Side-chain changes in an antibody Fv against a bacterial YCII-related domain-containing protein

Target, the YCII-related domain-containing protein: MPVYVITYEHPNEAGWHEHLGPHIDWLRAQLSDGSLLASGPLTDASQKEALLIINAPDRTVLDTLIRKDPYATEGLIENMVVREWDPIFGAFNEHSSMPG

Starting Fv, numbered sequentially along each chain: VH: EVQLLESGPGLVKPSQTLSLTCTVSGGSISNDDYAWSWIRQHPGKGLEWIGYILDTGYTNYNPSLKSRVAMSVDTSKNQFSLTLSSVTAADTAVYYCARADIYLMYFDIWGQGTLVTVSS VL: DIQMTQSPSSLSASVGDRVTIACRASQSVLNFLNWYQQKPGKAPKLLIYAASTLQSGVPSRFSGSGSGTDFTLTISSVRPEDFATYFCQQGLLLPTTFGQGTKVDIK

In silico complex, binder last:
């Protein structure tokens, strides 16, 4: 199953503060069902920026999951980049699709 | 240095509404990292989470109590409050307010607790 | 709801003993597992969060281990001030839930 690395900015401070509670609920749900592998802020960025690592069958399923994030539904996400990642080496390697 | 203190009546009659307030001192209730929580401890039943409120007013309640619980926050007074309606003897407990980390939901600061007895 | 079951319900120990307390979740809570100490008439006190991270100011004789469904709190050498009731609590799903407690008494 593919792994996706997502980065995005959410510079609207009042907006993301207002919706933090529902956003945390969404993150918690994705952790519980196993689709979210990691998330957190990019601490060296010049703007508020987040990284998410999500395991999903394809890009259509991924996009559906992201659209349910309250930050997405409230239009708080800017400059989203989605890349498919093969975690061959390291703590996430059980999610690699590379043949051994 | 951050301290929490519960206040409210210690005796409530059956069918009435229990009302408690938690005052936060030594820090601000307006904080992105914390959920402001109520937890009760029944004699012989242990600890039960009632719910939390964020400084924005966003709430999460235990489904077992959701129909009778309301919480509010007053950031100007650095306080948050609990009401529990239609109380019975089963609601007799020590009530704690507590500060939770919003991500891991661990309670790092607790009030001293206040006993609320529901009795005629 | 995720049910948290502690074992044993109570135990007796002498000063200097190694004490272990088990906590089992009815489904995986990942590492979202926290431990508290409660003395009579007092509020609970956080000892360990995220399964194994020691809270600031808590003595190093306390340690936590486990992930998923099975967790352990260990007191490596029990002190007189450690005779108390201990609770585990999961923080992954709401409602957050507590174990029924383990009372540690002096022998």
């Amino acid at each position: 199953m593919p792994v996706y690395v997502i980065t995005y900015e959410h510079p609207n401070e009042a907006g993301w503060h207002e919706h933090l509670g529902p956003h945390i609920d969404w993150l918690r749900a994705q952790l519980s069902d196993g689709s979210l592998l990691a998330s957190g802020p990019l601490t060296d960025a010049s703007q508020k920026e987040a990284l998410l690592i999500i395991n999903a069958p394809d890009r259509t399923v991924l996009d559906t999951l992201i659209r349910k994030d309250p930050y997405a539904t409230e239009g708080l996400i800017e400059n989203m980049v989605v890349r498919e990642w093969d975690p061959i080496f390291g703590a996430f390697n059980e999610h690699s699709s590379m043949p051994g | 240095e951050v301290q929490l203190l519960e206040s409210g009546p210690g005796l409530v009659k059956p069918s009435q509404t229990l009302s408690l307030t938690c005052t936060v001192s030594g820090g601000s209730i307006s904080n992105d990292d914390y959920a402001w929580s109520w937890i009760r401890q029944h004699p012989g039943k242990g600890l039960e989470w009632i719910g939390y409120i964020l400084d924005t007013g966003y709430t999460n309640y235990n489904p077992s109590l959701k129909s009778r619980v309301a919480m509010s926050v007053d950031t100007s007074k650095n306080q948050f409050s609990l009401t529990l309606s239609s109380v019975t003897a089963a609601d007799t407990a020590v009530y704690y307010c507590a500060r939770a980390d919003i991500y891991l939901m661990y309670f790092d600061i607790w009030g001293q607790g206040t006993l609320v007895t529901v009795s005629s | 709801d995720i049910q948290m079951t502690q074992s044993p319900s109570s135990l007796s120990a002498s000063v200097g003993d190694r004490v272990t307390i088990a906590c089992r979740a009815s489904q995986s809570v990942l590492n979202f597992l926290n431990w508290y100490q409660q003395k009579p008439g007092k509020a609970p006190k956080l000892l360990i969060y995220a399964a194994s991270t020691l809270q600031s100011g808590v003595p190093s004789r306390f340690s936590g281990s486990g992930s998923g469904t099975d967790f352990t709190l260990t007191i490596s050498s029990v002190r007189p001030e450690d005779f108390a009731t201990y609770f585990c609590q999961q923080g992954l799903l709401l409602p957050t839930t507590f174990g029924q407690g383990t009372k540690v008494d002096i022998k």

Every structure and binding effect described here is a computational prediction, not a measurement.

1. Once VH aspartate 32 is changed to tyrosine, tyrosine 58 to tryptophan and isoleucine 102 to phenylalanine, predicted affinity falls. VH Trp58 keeps the hydrogen bond to target Asp25, and the other new rings reach target Leu20. However, both hydrogen bonds to target His17 disappear, as does one from the VL Leu92 backbone to target Arg28, perhaps outweighing the added packing.

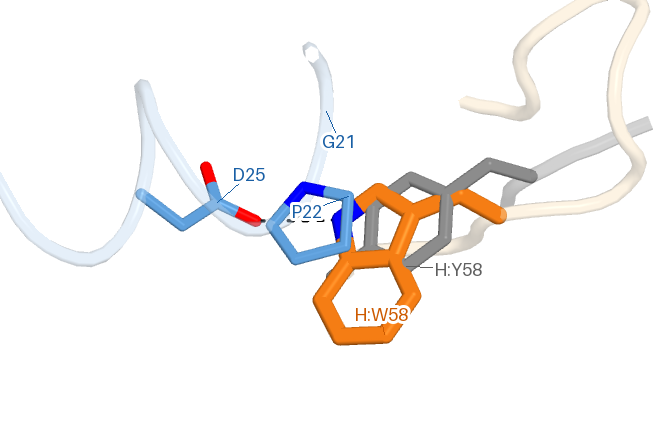
VH tyrosine 58 to tryptophan beside target Gly21, Pro22 and Asp25, with the old side chain gray, the new orange and the target blue. Here and below, any dashes link polar atoms that lie close in one sampled model; the text counts only contacts that most of the models share.

2. The mutant changing VH aspartate 32 to asparagine, tyrosine 58 to asparagine and tyrosine 103 to tryptophan is predicted to bind about as well as the template, still the starting design. VH Asn58 retains only target Pro22, and the hydrogen bonds to target His17 vanish. New contacts may compensate: VH Tyr52 bonds to target Asp25, and VH Trp103 reaches target Leu20. The template stays.

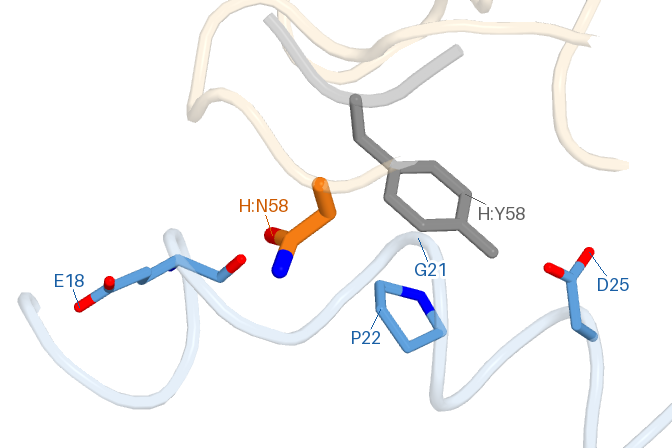
VH tyrosine 58 to asparagine, with target Gly21, Pro22 and Asp25.

3. Combining VH tyrosine 58 to asparagine, VH isoleucine 102 to tyrosine and VL leucine 92 to aspartate should leave the Fv far behind the template. No reliable complex emerges. VL Leu92 lay against target Leu31 and Ser32, where a charge may be poorly accommodated, but the individual effects cannot be separated.

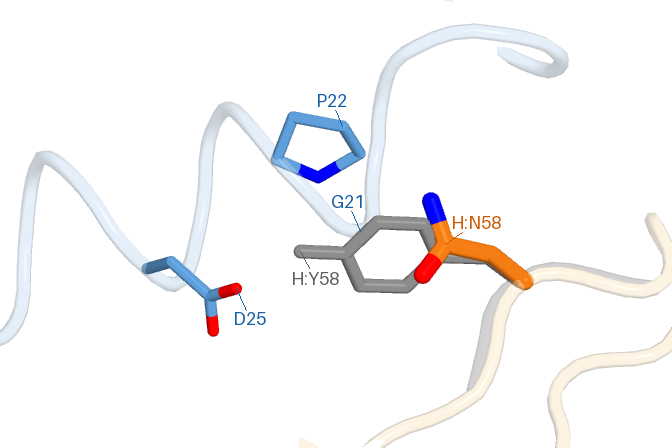
VH tyrosine 58 to asparagine, overlaid on the earlier pose near target Gly21, Pro22 and Asp25.

4. With VL glycine 91 to glutamate alone, predicted affinity drops steeply, and the binding mode becomes uncertain. This CDR-L3 glycine grazed target Arg28. Although glutamate could in principle pair with arginine, the position probably lacks room for it or needs glycine's backbone flexibility.

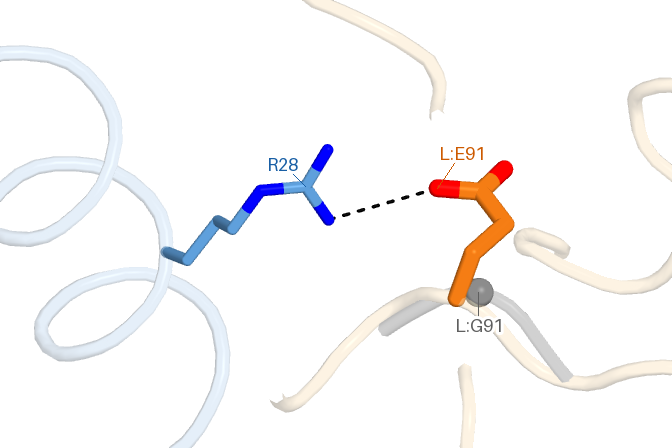
VL glycine 91 to glutamate beside target Arg28.

5. VH aspartate 55 to alanine, asparagine 60 to methionine and tyrosine 103 to valine give a much poorer predicted binder, which cannot be placed reliably. Alanine cannot reproduce the VH Asp55 hydrogen bond to target His17, and valine offers target Ile24 less surface than tyrosine did. Either loss could contribute.

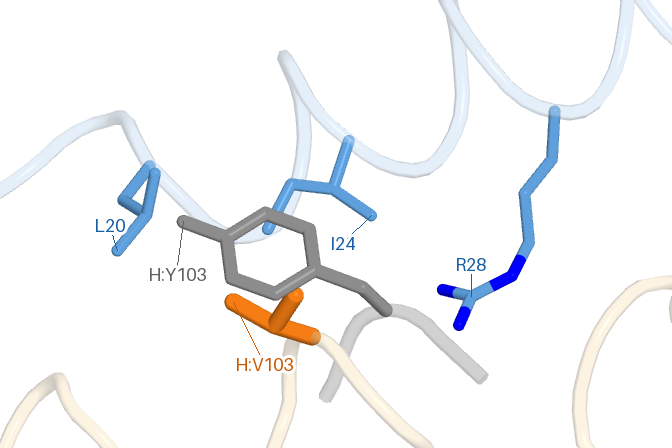
VH tyrosine 103 to valine near target Leu20, Ile24 and Arg28.

6. VH leucine 54 to phenylalanine is expected to come out ahead of the template. The CDR-H2 leucine only brushed target Gly21, whereas the ring rests against it, plausibly filling the space that glycine leaves on the helix. VH Tyr52 also gains a hydrogen bond to target Asp25, while VH Thr56 and Ile102 reach target Glu18 and Leu20, respectively. This mutant becomes the template.

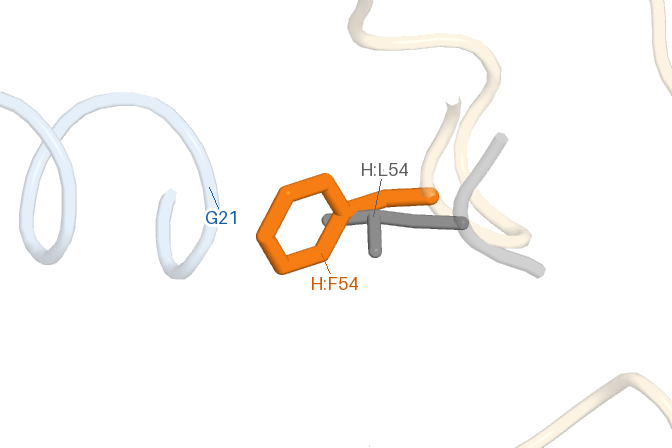
VH leucine 54 to phenylalanine beside target Gly21.

7. Once VH threonine 56 to lysine, VH asparagine 60 to lysine and VL leucine 93 to isoleucine are introduced, computed affinity is lower. VH Lys56 keeps the contacts with target His17 and Glu18, and VL Ile93 settles against target Ser32. VH Lys60, however, touches target Asp25 without the hydrogen bond asparagine makes in the template, and VL Leu94 leaves target Arg28. These losses may explain the decline.

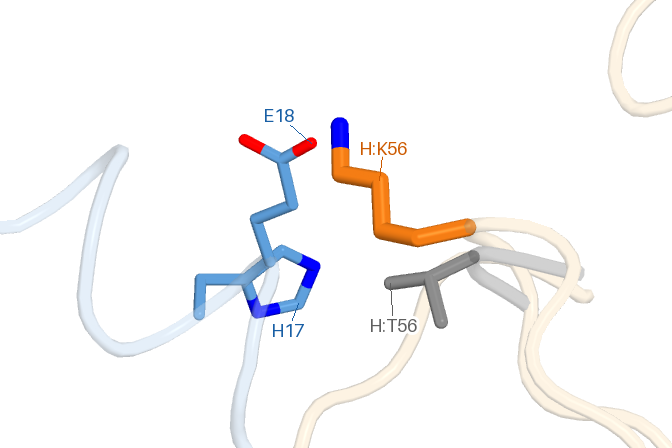
VH threonine 56 to lysine, with target His17 and Glu18.

8. The VH aspartate 32 to threonine mutant is predicted to be about as good a binder as the template. This CDR-H1 position gives up target Trp16 and its hydrogen bond to target His17, but still leans on the histidine. That bond thus appears dispensable. The change is not retained.

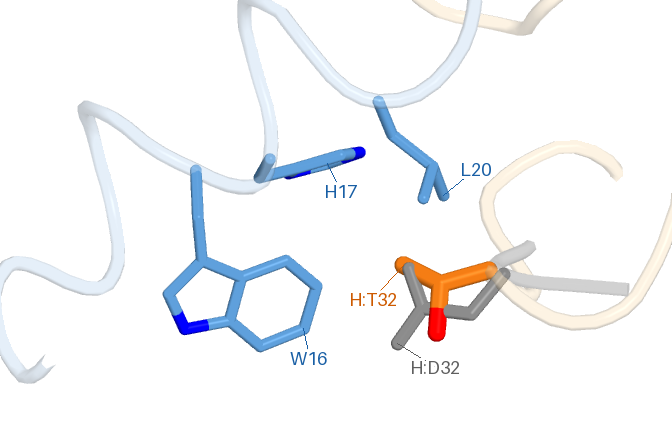
VH aspartate 32 to threonine near target Trp16, His17 and Leu20.

9. Together, VH aspartate 32 to threonine, asparagine 60 to lysine and tyrosine 103 to tryptophan should fall behind the template. VH Trp103 preserves the contact with target Ile24, and the threonine was neutral alone. Suspicion falls on VH Lys60: as in mutant 7, its position loses the bond to target Asp25, and VL Leu94 loses target Arg28.

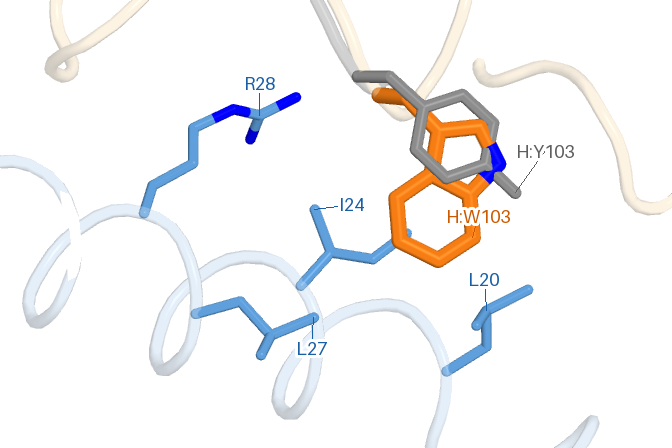
VH tyrosine 103 to tryptophan among target Leu20, Ile24 and Arg28.

10. After VH tyrosine 52 to tryptophan, threonine 56 to glutamate and asparagine 60 to glutamine, predicted affinity is much lower. VH Gln60 still bonds to target Asp25, but VH Trp52 loses that bond and finds no stable partner. VH Glu56 abandons target His17 and remains beside target Glu18, where like charges may repel.

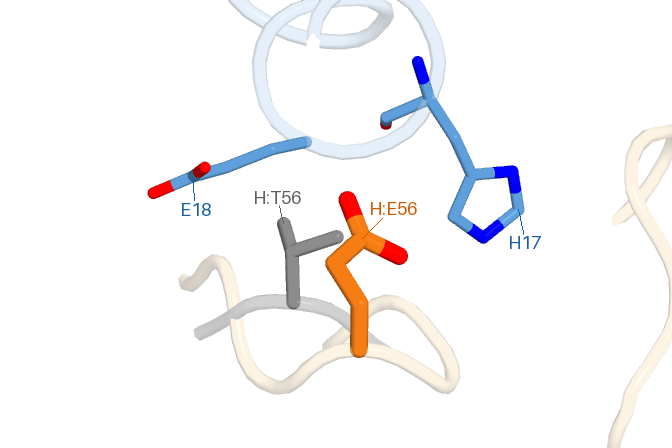
VH threonine 56 to glutamate, with target His17 and Glu18.

11. VH tyrosine 52 to arginine, VL leucine 30 to alanine and VL leucine 94 to glycine yield a far weaker predicted binder. VH Arg52 forms a salt bridge with target Asp25 but approaches the likewise positive target Arg28, which loses its bond to the VH Ile102 backbone. Neither shortened VL residue holds the target. Disturbing the surroundings of Arg28 may cost more than the bridge returns.

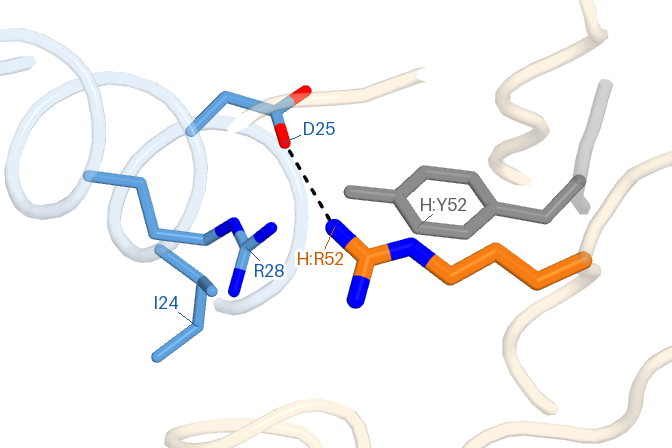
VH tyrosine 52 to arginine near target Ile24, Asp25 and Arg28.

12. Combining VH aspartate 32 to threonine, VH threonine 56 to lysine and VL leucine 93 to isoleucine should put the Fv ahead of the template. VH Thr32 now spans target Trp16, His17 and Leu20, VH Phe54 also reaches Leu20, and VL Ile93 sits closer against target Ser32. VH Lys56 lies along target His17 and Glu18, plausibly suiting the latter's charge, though without a salt bridge. Unlike mutant 7, this one keeps VH Asn60. No single change can be credited, and all three enter the template.

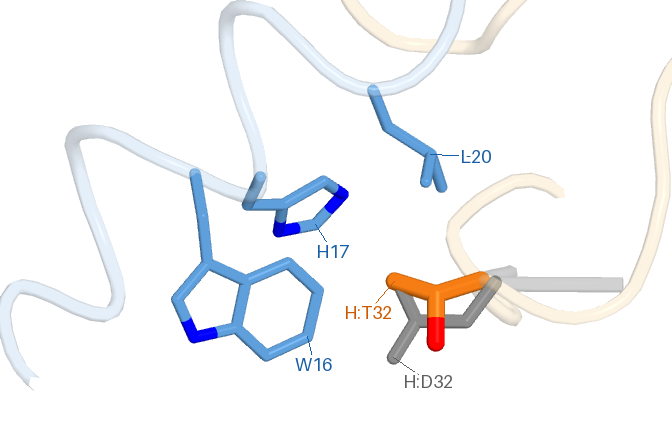
VH aspartate 32 to threonine, with target Trp16, His17 and Leu20.

13. Once VH phenylalanine 54 to tryptophan, tyrosine 58 to arginine and tyrosine 103 to tryptophan are in place, modelled affinity falls sharply. VH Arg58 trades the bond to target Asp25 for a salt bridge with target Glu74, and VH Trp54 shifts from target Leu20 toward Pro22. VH Thr32 loses target Trp16 and Leu20, and VH Asp55 its bond to target His17, suggesting a displaced interface.

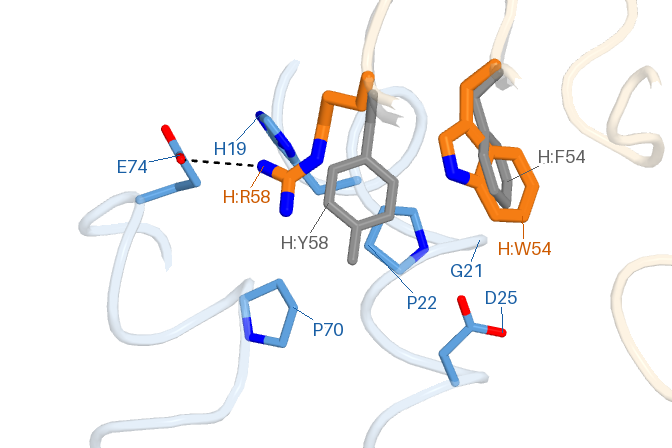
VH tyrosine 58 to arginine and phenylalanine 54 to tryptophan near target Gly21, Pro22, Asp25 and Glu74, with the old binder overlaid on the new pose.

14. The mutant with VH tyrosine 52 to tryptophan, aspartate 55 to glycine and tyrosine 103 to histidine is predicted to bind far less well. The replaced side chains engaged target Asp25, His17 and Ile24, respectively. Without a dependable structure, the responsible change is unclear.

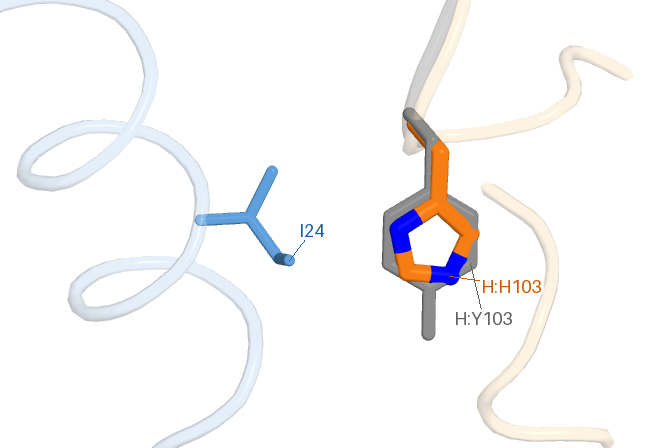
VH tyrosine 103 to histidine, overlaid on the earlier pose beside target Ile24.

15. VH threonine 32 to histidine is expected to trail the template. It gains a hydrogen bond to target His17 but loses target Trp16 and Leu20, while VH Asp55 and Lys56 both release His17. The ring apparently wins its bond at its neighbors' expense.

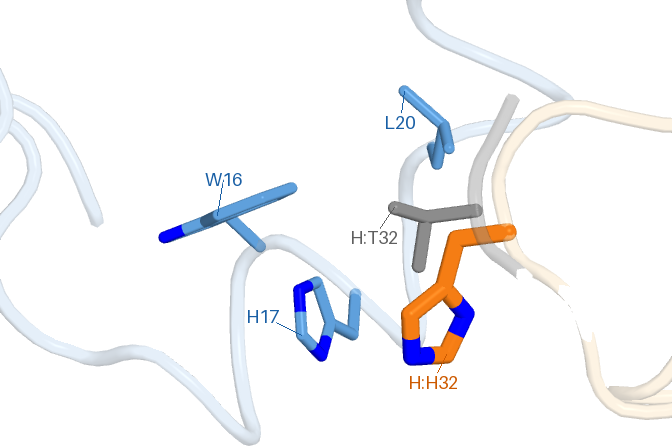
VH threonine 32 to histidine near target Trp16, His17 and Leu20.

The best design is mutant 12, carrying VH Thr32, Phe54 and Lys56 and VL Ile93. It has a confidently modelled interface and is predicted to bind far better than the starting Fv.

Its sequence is: VH: EVQLLESGPGLVKPSQTLSLTCTVSGGSISNTDYAWSWIRQHPGKGLEWIGYIFDKGYTNYNPSLKSRVAMSVDTSKNQFSLTLSSVTAADTAVYYCARADIYLMYFDIWGQGTLVTVSS VL: DIQMTQSPSSLSASVGDRVTIACRASQSVLNFLNWYQQKPGKAPKLLIYAASTLQSGVPSRFSGSGSGTDFTLTISSVRPEDFATYFCQQGLILPTTFGQGTKVDIK

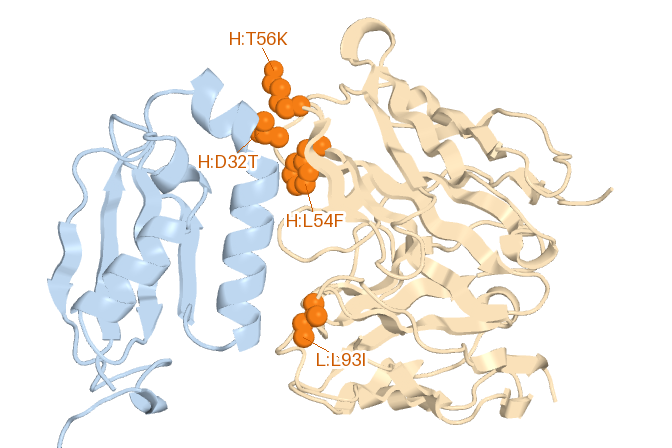
The final complex, with the target pale blue, the binder pale orange and side chains differing from the start as orange spheres.

The predictions favor close packing along the target's helical surface from Trp16 to Ser32, with its polar partners preserved. Phenylalanine at VH 54, over target Gly21, is the one gain isolated by a single change. Around target His17 and Glu18, the preferred combination is compact VH Thr32, hydrogen-bonding Asp55 and positive Lys56. Target Asp25 is best served by neutral donors, VH Tyr52, Tyr58 and Asn60. VH Ile102 and Tyr103 cover target Ile24, and their backbones, with that of VL Gly91, hold target Arg28. Hydrophobic VL Phe32, Leu92, Ile93 and Leu94 cover target Arg28, Leu31 and Ser32.

The predictions argue against glutamate at VL 91 and histidine at VH 32. Less certainly, since these changes came only in combinations, they disfavor positive side chains aimed at target Asp25, tryptophan at VH 52, glutamate at VH 56, aspartate at VL 92 and smaller residues at VH 55 or 103.